Client: The target is a hemerythrin-like domain-containing protein from Azospirillum, possibly just one domain of it, and the binder is a 93-residue minibinder.

Target sequence: MASVTVSTTLYRDHHASVGQLVDRIESQLAAPSVASDPASLIATVRELFGIFAVHLSLEDSALYPRLLAHRDTRLRSTAARFQAEMGDLRGRFDLYRTRWPGPVAVAKDPAAFVRETRDVVAALKHRIGREDRELYDLIDRAGLASVA

Starting binder: EEEEEEEEEELEEIIKKFEKKIRRELKKLREKMRKKNPSNPSDLLEVVLYKIATEIYNKNPDLSFEQLAKIVKILKKKIQEIFEEEEEEEEEQ

This is the structural model for those sequences.
């Protein structure tokens, strides 16, 4: 039976935590010395991908199954679209992690690390923004409609 | 097939190392629920799930996203089982 009530509070809290780390990374990337002294960026990126990986897994195992079984057709189709897009994003993040596992790899090409980090963080930020505006807002509106 | 069984055993061994912390966090959760009487207790279980899964990944950073997804599923079941077990014990008293 599909869940009639779905709360976005937990998932929006995850997005806020991710957003704080993204802001820190963006500040680190703006520093002129980031390529020559990347240690802080490496550490912050590791922290970001840890909490983001867990967030994605929670969405995949708990949130999306409830949405895909929901009575509201618009919510089902929106969730299906976001879930389909998640596969590509997850693969992109896994490739990034494989290329940049730690300081030794980064030291071999710091400029590429900085460029690829900027790109992958921008993709993550874009995805979170779309989830907030398009998916989570729709969930909240569906919940308000059912209460009324 | 034999490789999948070995992987699942390894993931369960990782989770087993966190069993004491899981029980500690659920104990805190139950105390909070008693005082506040929340309307959505399942949301609170997901808070514990998120916290524990994040710590597992931090201590096992080589885990792939696919392996972490399996850990989250196993961990979710374990958290629910422990929570229900403790709730039944309270009702019998």
């Amino acid at each position: 039976m599909a869940s009639v009530t779905v709360s976005t509070t937990l998932y929006r809290d995850h997005h806020a935590s991710v957003g704080q780390l993204v802001d820190r990374i963006e500040s680190q990337l703006a520093a002129p010395s980031v390529a020559s002294d990347p240690a802080s960026l490496i550490a912050t990126v590791r922290e970001l991908f840890g909490i983001f990986a867990v967030h994605l897994s929670l969405e995949d195992s708990a949130l999306y199954p409830r949405l895909l079984a929901h009575r509201d057709t618009r919510l089902r189709s929106t969730a299906a679209r976001f879930q389909a897009e998640m596969g590509d994003l997850r693969g992109r993040f896994d490739l990034y992690r494989t290329r940049w596992p730690g300081p030794v790899a980064v030291a071999k090409d710091p400029a590429a690390f900085v460029r690829e980090t900027r790109d992958v963080v921008a993709a993550l930020k874009h995805r979170i923004g779309r989830e907030d505006r398009e998916l989570y807002d729709l969930i909240d509106r569906a919940g308000l409609a059912s209460v009324a | 097939e034999e490789e999948e069984e070995e992987e699942e055993e390894e993931l369960e061994e990782i989770i087993k190392k966190f069993e004491k912390k899981i029980r500690r966090e659920l104990k805190k959760l139950r105390e909070k629920m008693r005082k506040k009487n929340p309307s959505n207790p399942s949301d609170l279980l997901e808070v514990v799930l998120y916290k524990i899964a994040t710590e597992i990944y931090n201590k096992n950073p080589d885990l792939s996203f696919e392996q972490l997804a399996k850990i989250v599923k196993i961990l979710k079941k374990k958290i629910q089982e422990i929570f229900e077990e403790e709730e039944e014990e309270e009702e019998e008293q």

Where do they meet?

Consultant: On a mostly helical face of the target, with hydrophobic residues such as F49, V54 and L58 and charged ones such as D60, R66, R90 and R97. The binder presents its second and third helices and the loop between them. Every structure and every change in binding here is a computed prediction, unconfirmed by measurement.

Client: Each round edits the best design so far, the parent. First, evaluate the effect of Y50F on affinity. The tyrosine, in the binder's second helix, rests against target H14, V54 and L58.

Consultant: Predicted affinity increases, so Y50F is kept. Phenylalanine has the same neighbours, and this largely greasy patch may prefer a ring without a hydroxyl. Elsewhere, binder F65 adds contact with target F49 and a backbone hydrogen bond to target D94, while binder K76 bonds to the backbone of target S61.

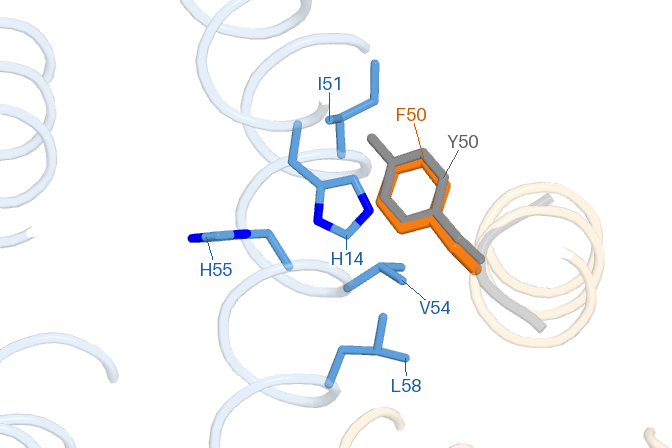
Y50F near target H14, V54 and L58, with the old side chain gray, the new one orange and target residues blue. Throughout, dashed lines are the polar contacts of just the one model drawn; some don't hold up in repeat predictions, and the text doesn't count them.

Client: How would L49S/F65M/K73R fare against the parent? L49 touches target L58. In the third helix, F65 nestles among target F49, A53, R90, F93, D94 and R97, while K73 grazes target D60 and S61.

Consultant: Likely worse. Serine hardly reaches target L58, methionine loses target F49, F93 and R97, and arginine finds no steady partner. Salt bridges to target R66 also go. Thinner hydrophobic packing is a plausible cause, though no edit is isolated.

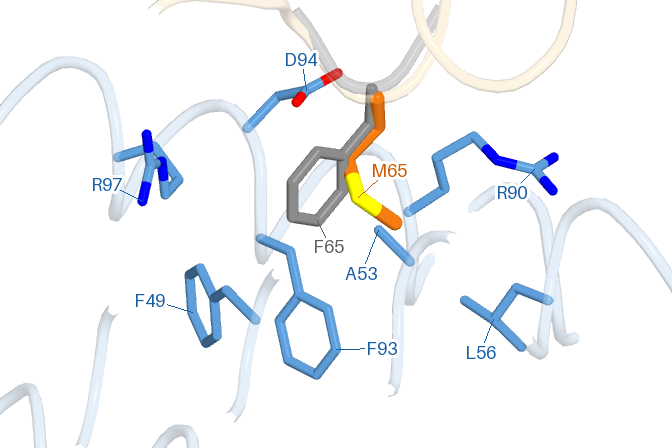
F65M with target F49, A53, R90, F93, D94 and R97.

Client: Is F50Y/A69W an upgrade? F50 lies against target H14, V54 and L58, and A69, in the third helix, just brushes target S57 and R90.

Consultant: No, more of a predicted sidegrade, so the parent stays. Tyrosine keeps those contacts, and tryptophan spreads over target S57, D60, M86 and R90. Since tyrosine was the less favored ring earlier, the tryptophan may be offsetting a loss.

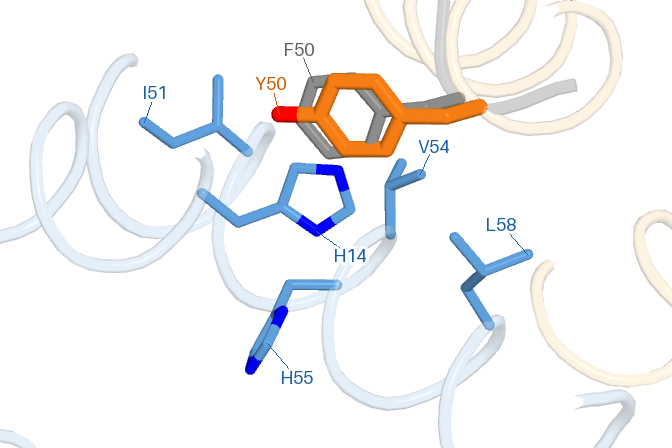
F50Y beside target H14, V54 and L58.

Client: Say whether D43E raises binding. This second-helix aspartate forms a salt bridge with target R66.

Consultant: It doesn't; modelled binding is flat, and the edit is set aside. Glutamate keeps the bridge and leans on that arginine, while binder F65 loses its backbone bond to target D94. Either acid seems to serve.

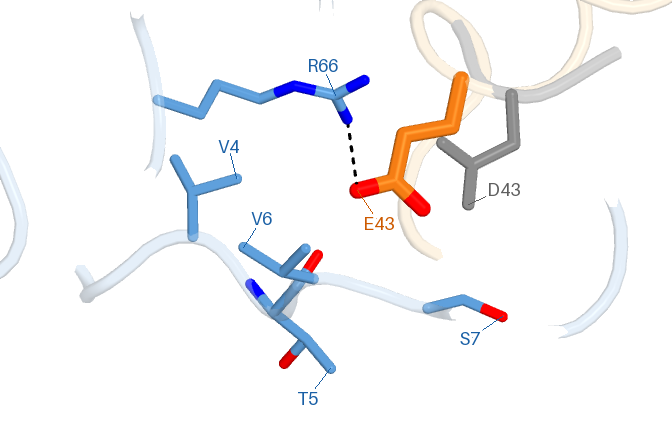
D43E near target T5, S7 and R66.

Client: Is binding lost with L49F/Y57F? L49 contacts target L58, and Y57, in the same helix, sits on target G50 and hydrogen-bonds to target R97.

Consultant: Yes, predicted binding declines sharply. Binder F49 still meets target L58, and F57 touches target F49, G50, A53 and R97 but cannot make the hydroxyl's bond. The binder also loses its links to target Y11 and R66. The missing hydroxyl, the bulkier residue at 49, or both could be responsible.

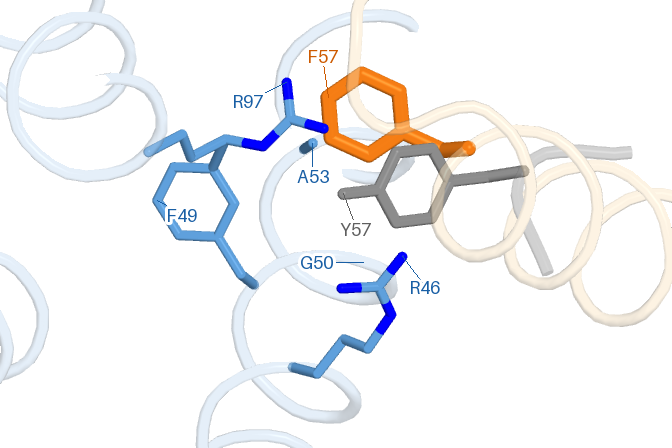
Y57F among target F49, G50, A53 and R97.

Client: What does S64A do to affinity? The serine is in the binder's loop, only skimming target D94 and R97.

Consultant: Computed affinity decreases. Alanine has no steady contact, and target F49 now meets binder Y57 instead of F65. The contacts explain little. Serine just before a helix often caps it, so it may help position F65.

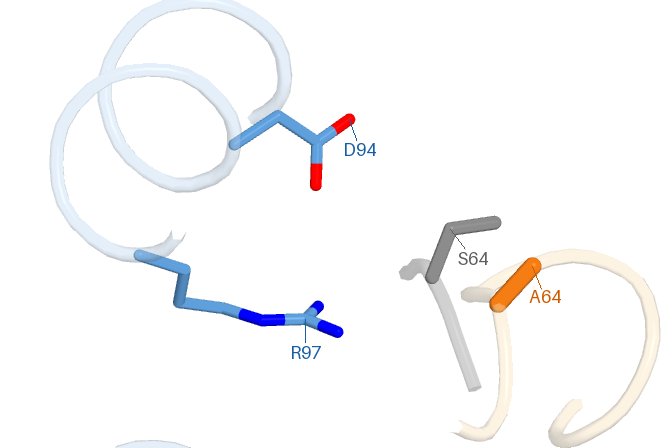
S64A near target D94 and R97.

Client: Were the binder to carry F65E/K76Q, how would it compare? F65 fills the hollow by target F49 and F93, and K76, along the third helix, bonds to the backbone of target S61.

Consultant: Likely worse than the parent. Glutamate forms a salt bridge with target R90, but gives up the ring's packing and sits near the like-charged target D94. Glutamine holds nothing steadily, and the loop's backbone bonds to target R97 disappear. One new charge pair apparently cannot cover those losses.

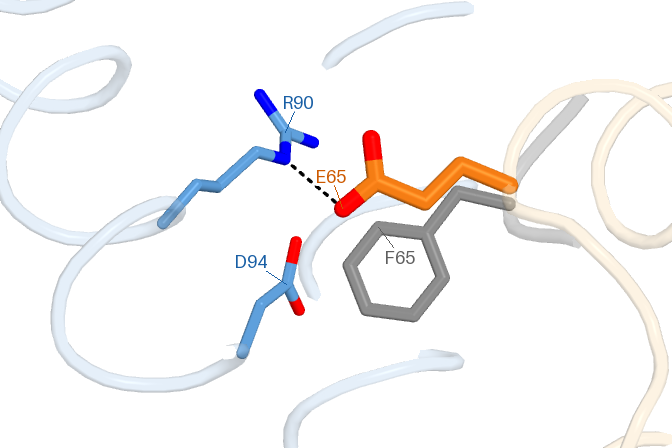
F65E with target R90 and D94, the old binder laid onto the new pose.

Client: Would A53Y be an upgrade? This alanine in the binder's second helix sits against target V54.

Consultant: No, a large predicted downgrade. The model cannot place the binder with confidence, so there are no new contacts to read. The helices probably approach too closely here to admit a ring.

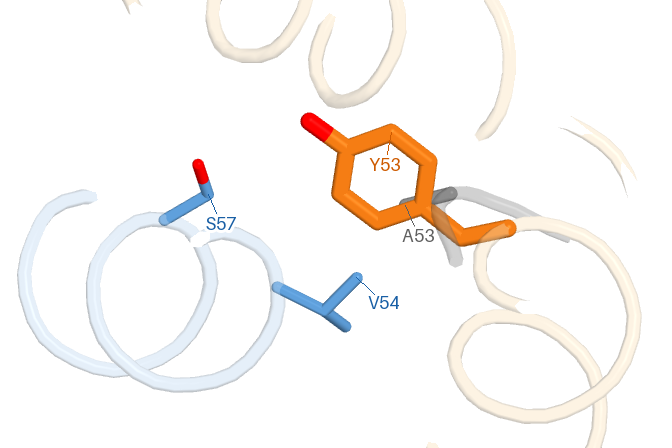
A53Y near target V54 and S57.

Client: Does L68V/A69Q/V72Q raise binding? All are in the third helix: L68 covers target A53 and V54, A69 brushes target S57 and R90, and V72 meets target S57 and L58.

Consultant: It doesn't; it lowers predicted binding greatly. Valine scarcely reaches target A53, while Q69 hydrogen-bonds to target D60 and Q72 to target S57. Binder links to target Y11 and F49 go, as does D43's bridge to target R66. The new bonds may be poor payment for lost hydrophobic contact, but the blame cannot be divided.

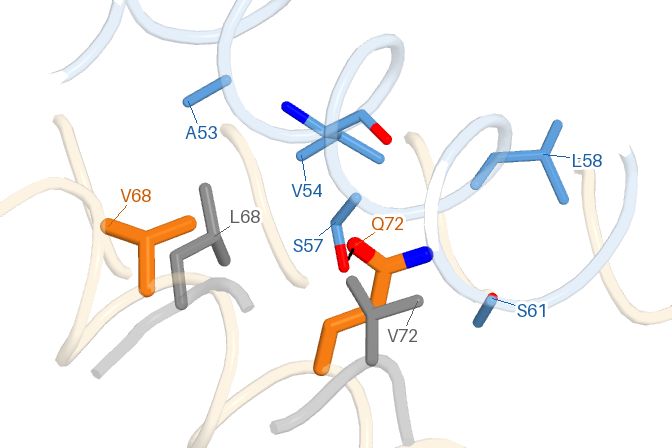
V72Q and L68V beside target A53, V54, S57 and L58.

Client: Does E46R cost binding? The glutamate, in the second helix, touches target L10 and A62, hydrogen-bonds to target Y11 and pairs with target R66.

Consultant: Yes, binding is expected to decline. Arginine still touches target L10 but loses both polar links and puts positive charge beside target R66. Replacing attraction with repulsion is the likely reason.

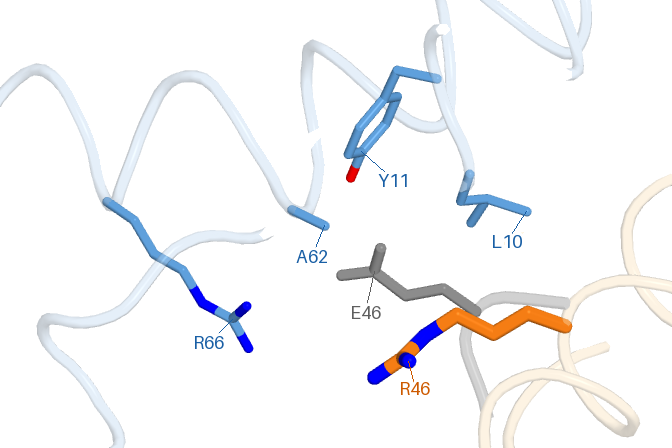
E46R with target L10, Y11, A62 and R66.

Client: Evaluate S42F/T54L/K76H. S42 has no steady target contact, T54 in the second helix grazes target I51 and V54, and K76 bonds to the backbone of target S61.

Consultant: Predicted affinity increases, and this becomes the parent. L54 settles onto target G50, I51 and V54, while H76 hydrogen-bonds to target S61 and touches target A62. F42 remains without a partner. Leucine plausibly suits that greasy patch better than threonine, and histidine adds packing, but the gain belongs to the set.

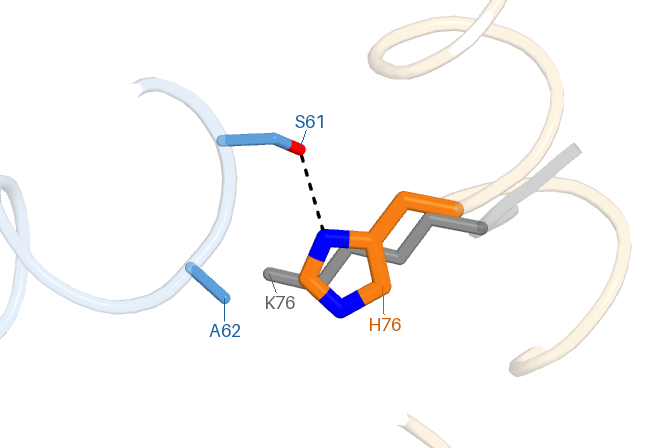
K76H beside target S61 and A62.

Client: How would E46R/L54F/Y57L fare? E46 engages target Y11, L58, A62 and R66; L54 covers target G50, I51 and V54; Y57 touches target G50 and bonds to target R97.

Consultant: Likely far worse than the parent, and no reliable binding arrangement emerges. E46R was already unfavorable alone. Crowding at 54 and losing the tyrosine might add to that, though neither is tested separately.

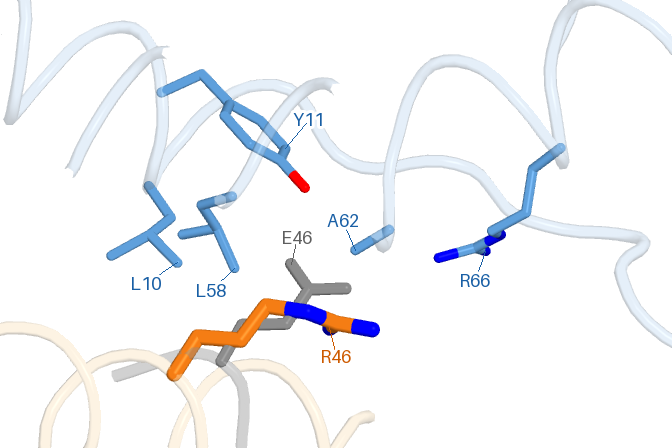
E46R near target Y11, L58, A62 and R66.

Client: Is A53L an upgrade? Again, the binder's alanine rests on target V54.

Consultant: No, a steep downgrade in the prediction. Leucine still touches target V54, but other contacts shift: binder E46 leaves target L58, and binder F65 loses target F49 and its backbone bond to target D94. Together with the tyrosine result, this suggests too little room for a large side chain.

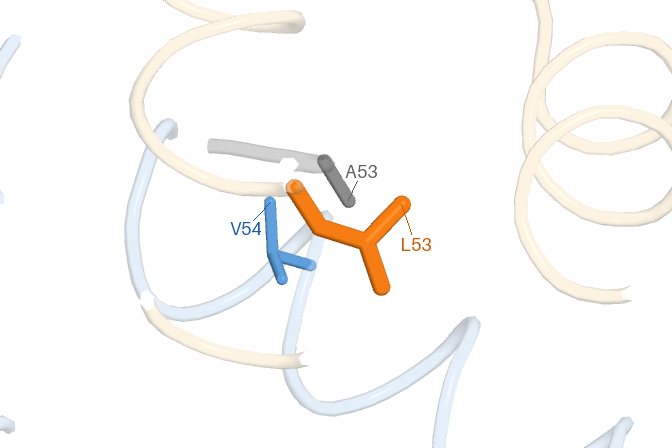
A53L against target V54.

Client: Say whether D43E/A69N raises binding. In this parent, D43 only skims target S7 and R66, and A69 brushes target S57 and R90.

Consultant: It does in the model, and both edits carry forward. E43 merely grazes target S7 and L10, whereas N69 hydrogen-bonds to target S57, D60 and R90. D43E alone was neutral on an earlier parent, so asparagine is the likelier contributor. Its short amide can both donate and accept bonds within this polar cluster.

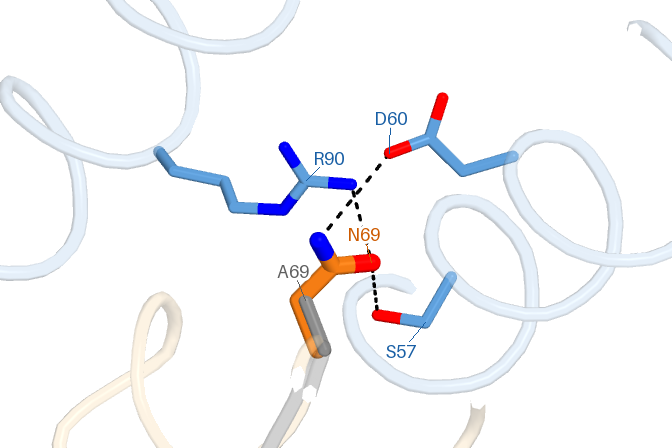
A69N among target S57, D60 and R90.

Client: Is binding lost with F65I? The ring contacts target F49, A53, R90, F93, D94 and R97, and its backbone bonds to target D94.

Consultant: Yes, predicted binding declines. Isoleucine keeps all of that except target F49. Hydrophobicity alone seems insufficient, and the ring's reach and flat shape probably matter.

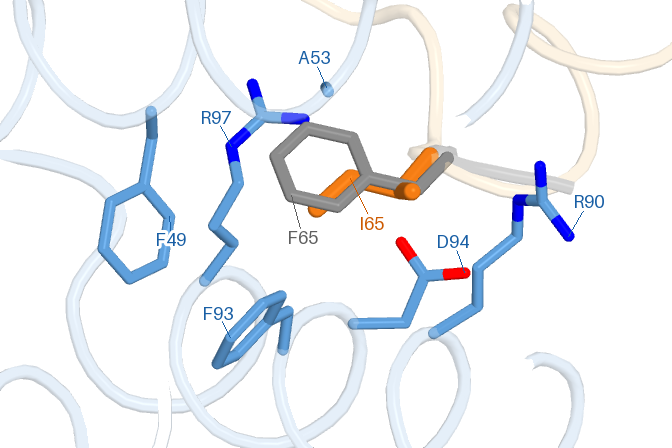
F65I with target F49, A53, R90, F93 and R97.

Client: What is the effect of L54I/P61A? L54 covers target G50, I51 and V54, and P61, in the loop, bonds through its backbone to target R97.

Consultant: No discernible effect on computed affinity, so the parent stands. Isoleucine holds target I51 and V54 but not G50, and binder L68 slips off target A53. Alanine preserves the backbone bond, which evidently does not require proline.

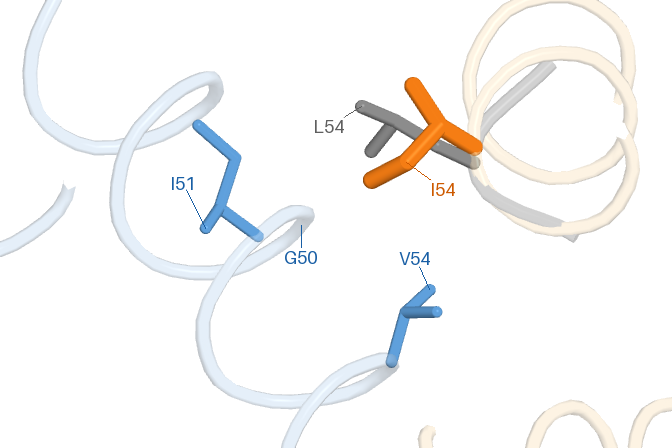
L54I beside target G50, I51 and V54.

Client: Which design comes out best overall?

Consultant: The one carrying S42F/D43E/Y50F/T54L/A69N/K76H. It is predicted to bind far better than the start, with a confidently modelled interface.

Its sequence: EEEEEEEEEELEEIIKKFEKKIRRELKKLREKMRKKNPSNPFELLEVVLFKIALEIYNKNPDLSFEQLNKIVKILHKKIQEIFEEEEEEEEEQ

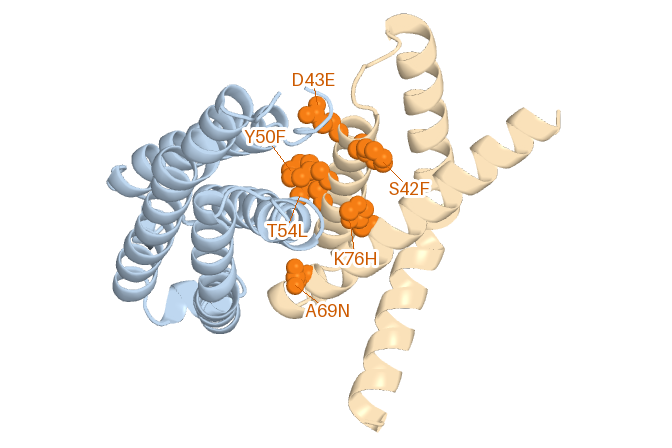
The whole final complex, target pale blue and binder pale orange, with side chains that differ from the start as orange spheres.

Client: So what does this target want from a binder?

Consultant: The predictions favor a close hydrophobic fit with well-placed polar partners around it. On the binder, that means phenylalanine at 65 reaching target F49 and F93, phenylalanine at 50 against target H14, V54 and L58, and a small alanine at 53. Leucine or isoleucine appears to suit 54. Binder L49, Y57, L68 and V72 look worth keeping, though they changed only in combinations.

For polar contacts, they favor glutamate at binder 46 facing target Y11 and R66, asparagine at 69 among target S57, D60 and R90, and a loop that retains S64 and offers its backbone to target R97. Histidine at 76 fits beside target S61, with the credit shared.

They disfavor bulk at binder 53, positive charge at 46, replacing the ring at 65, and trading hydrophobic packing for an isolated hydrogen bond or salt bridge.